# A nanobody on the arginine-rich face of SMPI

The surface this nanobody covers on SMPI, the Streptomyces proteinase inhibitor I36, is a stretch of strand and loop crowded with arginines, with a proline and a tyrosine offering nonpolar footholds.

Target: MATGLALGAALAGGLTAPATAASAASGAPKSGTALGTCAKGALCLWPGQHFWGERRTYEVGAVRMEDCRRLPRRVSAKSFANRTGHPVTVYESAECAETREFHTHPSGSWTPEGAYAVRAFKVWEH

Starting nanobody: QVQLVESGGGLVQSGDSLRLSCTASGRTISTYAVGWYRQAPGKRRELVADIEDDGDTYYADSVKGRFTISRDNTKDTVYLQMNSLKPEDTAVYYCNAGYYDDPPDYWGKGTQVTVSS

Modelled complex:
């Protein structure tokens, strides 16, 4: 899996760090490995590695397919889970530019240690 | 220079609705991303909702289905409609605006929302 890359920018303290959800996600149920909770049909992103911090959820039906979706201003992700049913490319560039880091992750994948700060994504039909 | 003024806060009962407004003066914000943040006592400031210059919206999981962000660029105003309010929504709500990746950004002074049980 391309998700084996560790290291992204550390979760800095800030408005996105106070996460009762993050703490709960860190102590998440054992129905698998220590994975962040992510609903079927969603892309879930966390500001910190190992699913730390406030989970941000994008339902696949609420995003345009094959279109660059930027995360909110000054928000980035260091871990994520793709349960959309589609391949998802995550980008370091907020413009989905392929001149910076990007990798495509299959549905059903969890990436606990993103290698770069994710600022945008695309959800592909196939 | 942009100044942001929040309004619409107050004391309400659990289950009530409030509509916050964030109005810009000094410069139009039609090309800005605008976010509503909140900070409860003893907690860090958190992003609640965001509306991008292209109209794309984002909601924190804790408010999805209850809160709606919208903008009226003819009035340089962004709204946060807050329905089905809960005591855990009690916080100072701040508006933040700026170009997506470019500093500087602008913060309002905040408006208090208090939801009693």
């Amino acid at each position: 899996m391309a998700t084996g890359l560790a290291l992204g920018a550390a979760l800095a303290g800030g408005l996105t760090a106070p996460a009762t959800a993050a703490s709960a996600a860190s102590g998440a149920p054992k129905s698998g490995t220590a994975l962040g909770t992510c609903a079927k049909g969603a892309l879930c992103l966390w500001p910190g590695q190992h699913f730390w911090g406030e989970r941000r959820t994008y339902e696949v039906g609420a995003v345009r397919m094959e279109d660059c979706r930027r995360l909110p201003r000054r928000v980035s992700a260091k871990s994520f889970a793709n349960r959309t049913g589609h391949p998802v490319t995550v980008y370091e560039s907020a413009e989905c530019a392929e001149t910076r880091e990007f990798h495509t992750h299959p549905s059903g994948s969890w990436t606990p240690e993103g290698a770069y700060a994710v600022r945008a994504f695309k959800v592909w039909e196939h | 220079q942009v100044q942001l003024v929040e309004s619409g806060g107050g004391l309400v009962q659990s289950g009530d609705s409030l509509r916050l407004s964030c109005t810009a003066s000094g410069r139009t914000i039609s090309t800005y991303a605008v976010g509503w943040y909140r900070q409860a006592p003893g907690k860090r400031r958190e992003l609640v909702a965001d509306i991008e210059d292209d109209g794309d919206t984002y909601y924190a999981d804790s408010v999805k289905g209850r809160f709606t962000i919208s903008r009226d660029n003819t009035k340089d105003t962004v709204y946060l409609q807050m329905n089905s309010l809960k005591p855990e929504d009690t916080a100072v709500y701040y508006c933040n605006a700026g170009y997506y990746d470019d500093p500087p950004d602008y913060w309002g002074k905040g408006t208090q929302v208090t939801v009693s049980s």

Residues are numbered sequentially along each chain, without an antibody numbering scheme. All structures and binding effects here come from computation, not experiment. Each mutant is compared with the template, the best design so far, and its swaps carry forward only if it beats that template.

## CDR2 and the target's proline

Problem: The binder's Asp50 rests against the target's Pro72. What does D50S do?

Solution: It is predicted to destabilize the complex severely, leaving no reliable pose. Serine is shorter and neutral, and the lost charge may matter among so many arginines.

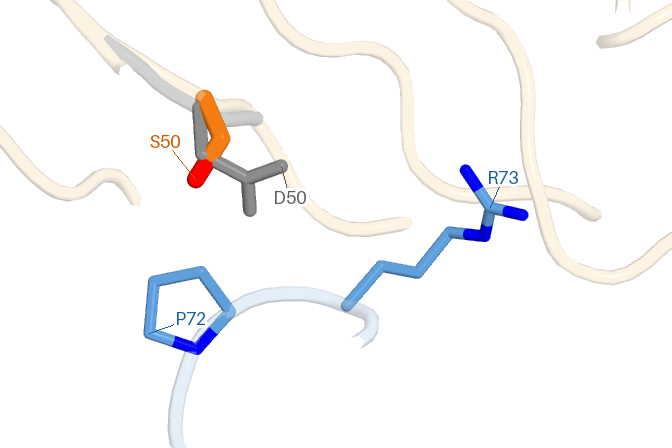
D50S overlaid on the template pose near target Pro72 and Arg73, with the old side chain gray, the new one orange and target residues blue. Throughout, dashed lines are the polar contacts of just the one model drawn; the text goes by what most predictions agree on, which may be fewer bonds.

Problem: The binder's Tyr58 hydrogen-bonds to target Arg56 and lies against Arg56, Tyr58 and Pro72. Can Y58L do that job?

Solution: The swap is predicted to be strongly destabilizing, and the model cannot place the binder with confidence. Leucine lacks both the flat ring and the hydroxyl, either of which could be important.

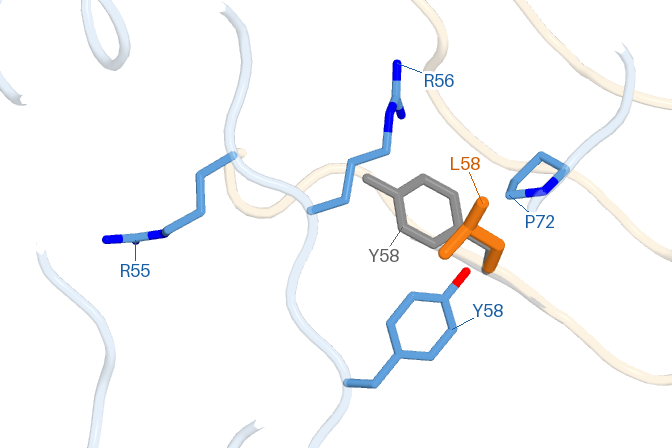
Y58L on the template pose, with target Arg56, Tyr58 and Pro72.

## CDR3 and the arginine loop

Problem: The binder's Asp105 forms salt bridges with target Arg73 and Arg74. How does D105E fare?

Solution: A large destabilization is predicted, with no dependable pose. The charge is unchanged, so the extra methylene may misplace the carboxylate.

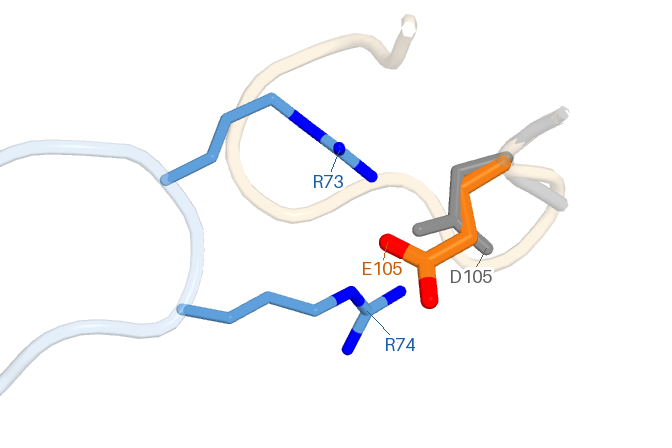
D105E on the template pose, beside target Arg73 and Arg74.

Problem: The binder's Tyr99 only grazes target Arg73. What comes of Y99D?

Solution: This mutant is predicted to destabilize the complex. Aspartate also just brushes Arg73, gaining no salt bridge, and the contacts do not explain the decline.

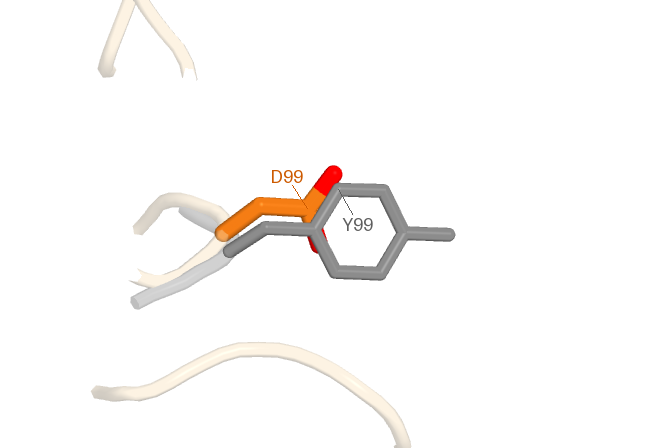
Y99D, with no target residue near enough to draw.

Problem: The binder's Tyr100 touches target Arg70, Pro72, Arg73 and Ala94, and hydrogen-bonds to Arg119 and the Leu71 backbone. What happens with Y100M?

Solution: The complex is predicted to be far less stable, and its pose becomes uncertain. Flexible methionine probably cannot replace a broad ring with a hydrogen-bonding tip.

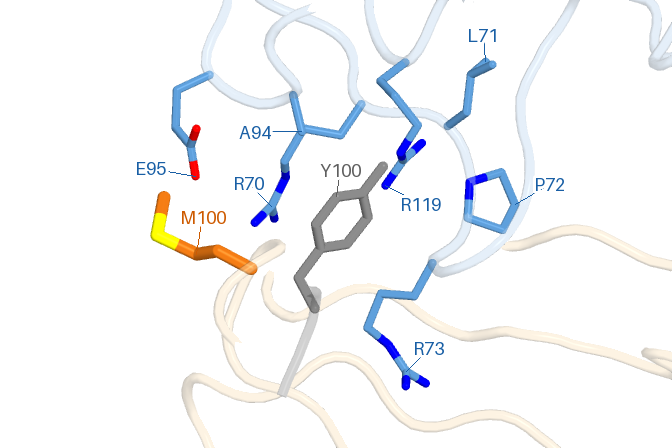
Y100M among target Arg70, Leu71, Pro72, Arg73 and Arg119.

## Along CDR2

Problem: Binder Asp50 sits against the nonpolar ring of target Pro72. Does D50I suit that spot?

Solution: Isoleucine is predicted to destabilize the complex sharply, and no trustworthy pose emerges. Like serine, it removes the acid, suggesting that charge counts for more here than greasy contact.

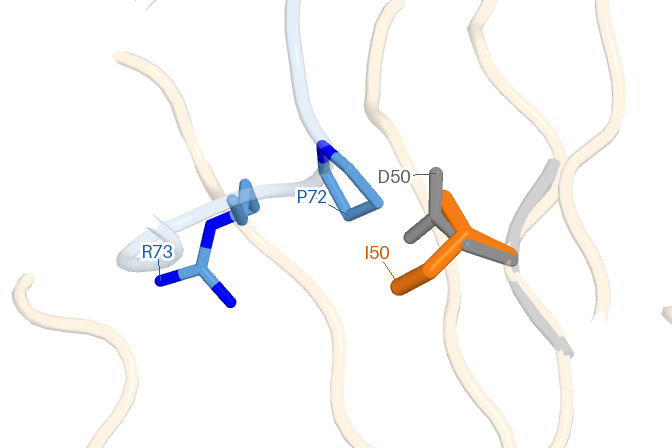
D50I on the template pose, near target Pro72 and Arg73.

Problem: Binder Asp56 bridges to target Arg64 and Arg69, while the backbone of binder Thr57 hydrogen-bonds to Arg69. What about D56E with T57I?

Solution: Together they are predicted to be heavily destabilizing, with the binder's placement in doubt. The longer acid or the bulkier neighbor could disturb this arrangement, but their effects cannot be separated.

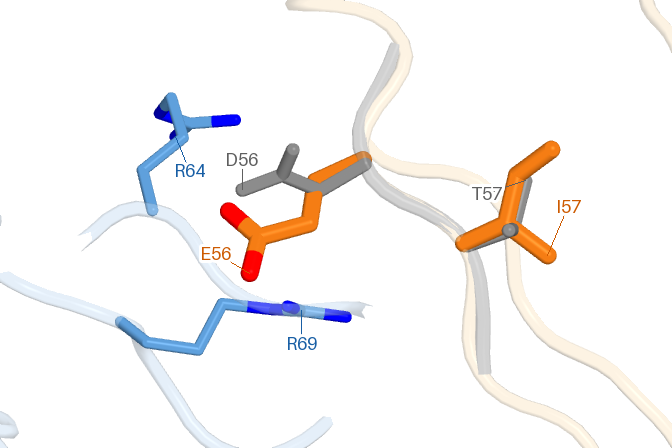
D56E and T57I on the template pose, with target Arg64 and Arg69.

Problem: Binder Tyr58 lies against target Arg56, Tyr58 and Pro72, whereas Pro103 in CDR3 has no lasting contact. How do Y58V and P103T do together?

Solution: The prediction is a much less stable complex without a credible pose. Losing the ring again is a plausible cause, though replacing proline could also loosen CDR3.

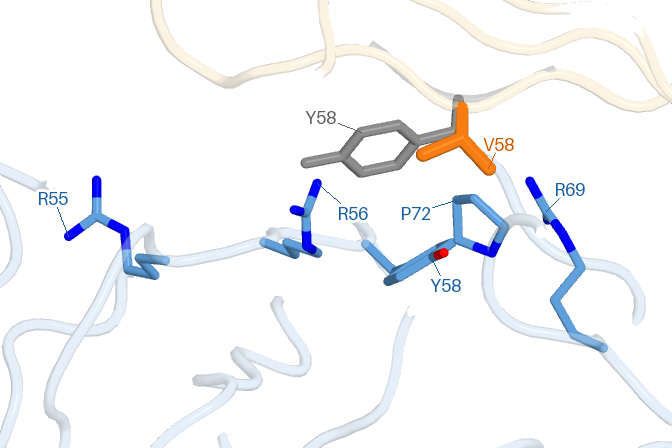
Y58V on the template pose, near target Arg56, Tyr58 and Pro72.

## The CDR3 acids and their neighbors

Problem: Binder Asp101 pairs with target Arg119 but also sits near the like-charged Glu95. What is the net effect of D101S?

Solution: It is predicted to destabilize the complex greatly, leaving the pose unresolved. The salt bridge may be worth more than relief from the repulsion.

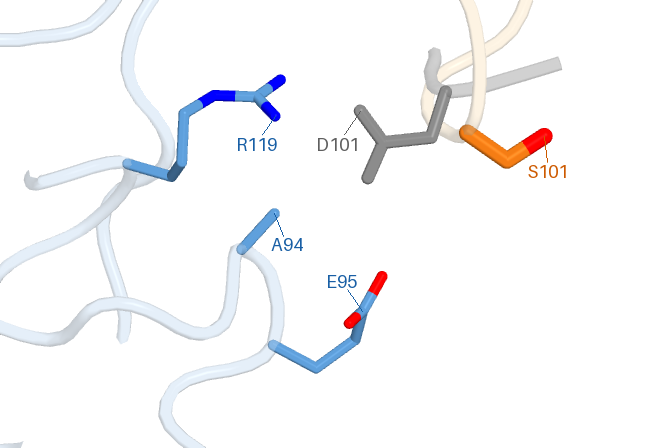
D101S on the template pose, with target Glu95 and Arg119.

Problem: Binder Asp102 makes no consistent contact with the target. What does D102F bring?

Solution: A steep loss of stability is predicted, and no pose is convincing. Contacts offer no explanation, though loop shape or overall charge might be involved.

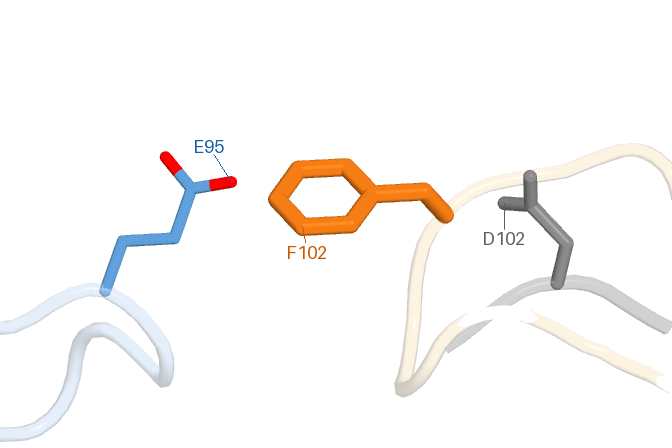
D102F near target Glu95.

Problem: Binder Asn96 hydrogen-bonds to target Arg73, and Asp101 bridges to Arg119. What if N96Q accompanies D101S?

Solution: The pair is predicted to destabilize the complex badly, without a reliable pose. D101S does that alone, so we learn only that glutamine does not rescue it.

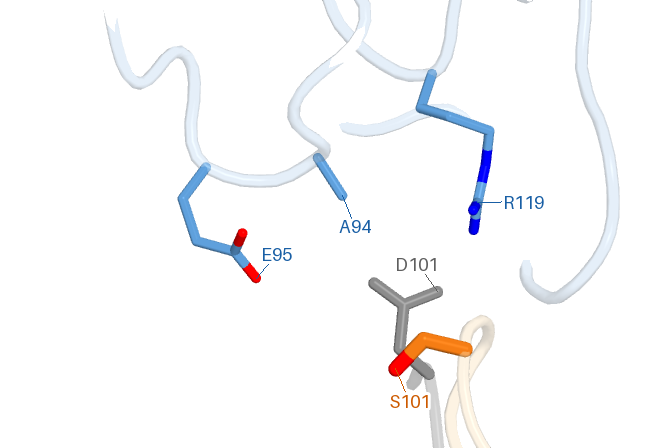
D101S on the template pose, beside target Glu95 and Arg119.

## Around the target's Arg70, Arg73 and Arg74

Problem: Binder Asp53 pairs with target Arg70, and Asp105 with Arg73 and Arg74. Can D53W and D105F serve there?

Solution: This mutant is predicted to be strongly destabilizing, and its placement is uncertain. Aromatic rings can stack on arginine, but here they probably fail to repay the lost salt bridges. Neither swap can be singled out.

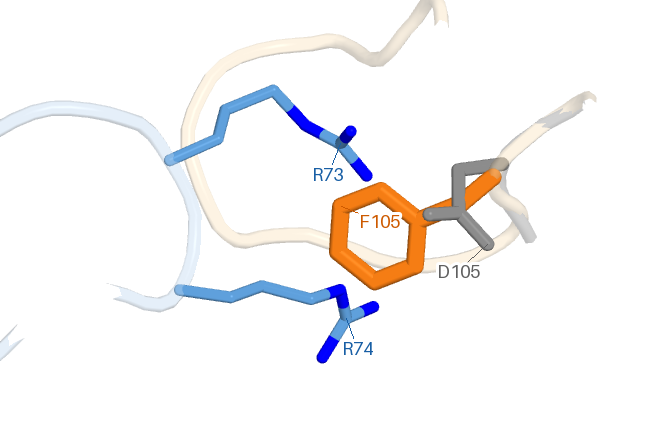
D105F on the template pose, with target Arg73 and Arg74.

Problem: Binder Gly98 scarcely meets target Arg73. How does G98E turn out?

Solution: Glutamate is predicted to destabilize the complex by a wide margin, with no dependable pose. The loop may need glycine's small size or backbone freedom.

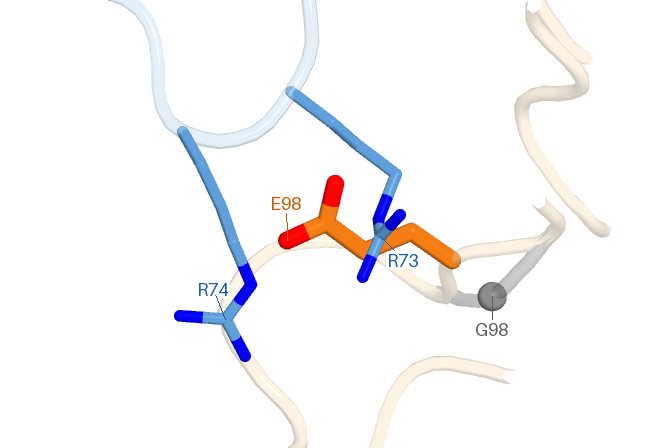
G98E on the template pose, near target Arg73 and Arg74.

Problem: Binder Asp53 bridges to target Arg70, and Asn96 hydrogen-bonds to Arg73. What follows from D53E with N96D?

Solution: The pair is predicted to stabilize the complex and becomes the template. Glu53 keeps the Arg70 bridge, while Asp96 pairs with both Arg73 and Arg74. The backbone of binder Asp102 gains a hydrogen bond to Arg73, although Asp101 loses its bridge to Arg119 and Asp105 its bridge to Arg74. An acid within reach of two arginines plausibly helps, but neither swap is tested alone.

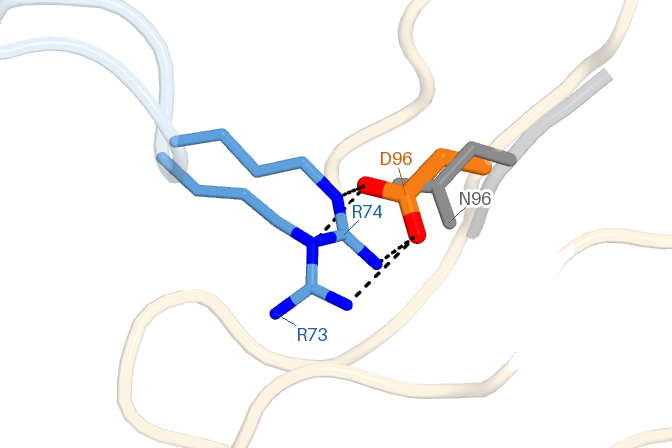
N96D beside target Arg73 and Arg74.

Problem: In this template, binder Asp50 still leans on target Pro72. What does D50E change?

Solution: It is predicted to stabilize the complex further and joins the template. Glu50 keeps the proline contact and reaches Arg73, forming a salt bridge and a hydrogen bond to its backbone. The pose shifts: binder Tyr37 and Asp101 gain hydrogen bonds to Arg74, while Tyr100 lets go of Arg70 and Leu71. Unlike serine and isoleucine, glutamate retains the charge, and its length probably delivers that charge to a partner.

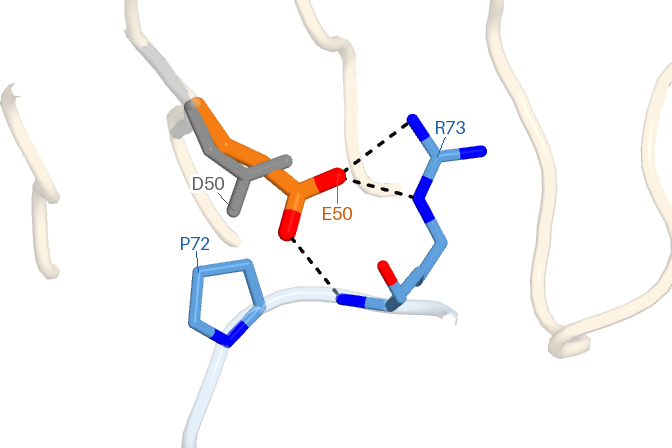
D50E with target Pro72 and Arg73, the old binder overlaid on the new pose.

Problem: Binder Gly98 skims target Arg73, and the Asp102 backbone now hydrogen-bonds to Arg74. How do G98W and D102Y fare?

Solution: They are predicted to destabilize the complex severely, leaving no credible pose. Each position has already responded poorly to a larger side chain, so either could be responsible.

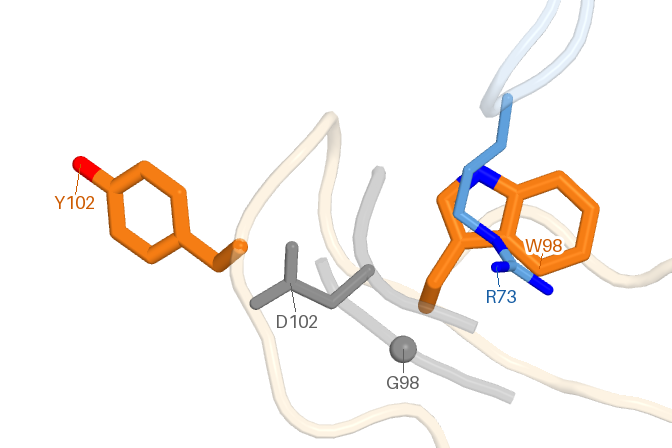
G98W and D102Y near target Arg73.

## What this surface wants

The best design carries D50E, D53E and N96D. Its complex is predicted to be far more stable than the starting one, with a confidently modelled interface.

Final nanobody: QVQLVESGGGLVQSGDSLRLSCTASGRTISTYAVGWYRQAPGKRRELVAEIEEDGDTYYADSVKGRFTISRDNTKDTVYLQMNSLKPEDTAVYYCDAGYYDDPPDYWGKGTQVTVSS

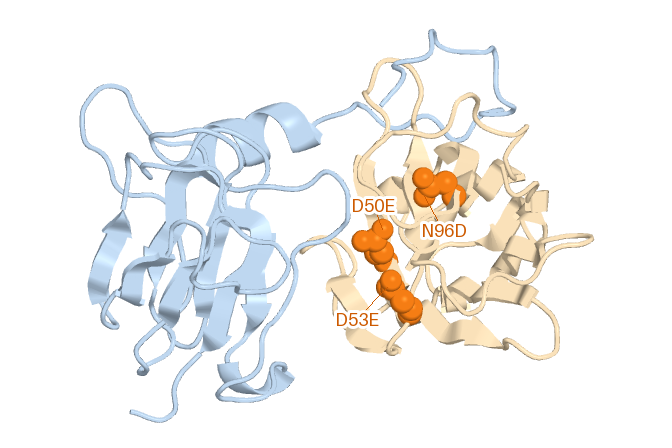
The final complex, target pale blue and binder pale orange, with side chains that differ from the start as orange spheres.

The predictions favor acids placed to meet particular arginines. Binder Glu50 and Asp96 engage target Arg73, with Asp96 also reaching Arg74. Glu52 and Glu53 meet Arg70, Asp56 meets Arg64, and Asp101 pairs with Arg119 again in the final model. In the framework, Asp61 and Lys64 pair with target Arg55 and Glu59.

They also favor tyrosine at binder position 58, against target Arg56, Tyr58 and Pro72, and glycine at 98. Tyr100, Asp102 and Asp105 are best kept too, although their contacts change as the design evolves.

Avoid trading the binder's acids for neutral or bulky residues, or its interface tyrosines for aliphatic ones. Nor is just any acid welcome: Y99D, G98E and D105E are all predicted to destabilize the complex, so position and reach appear to matter as much as charge.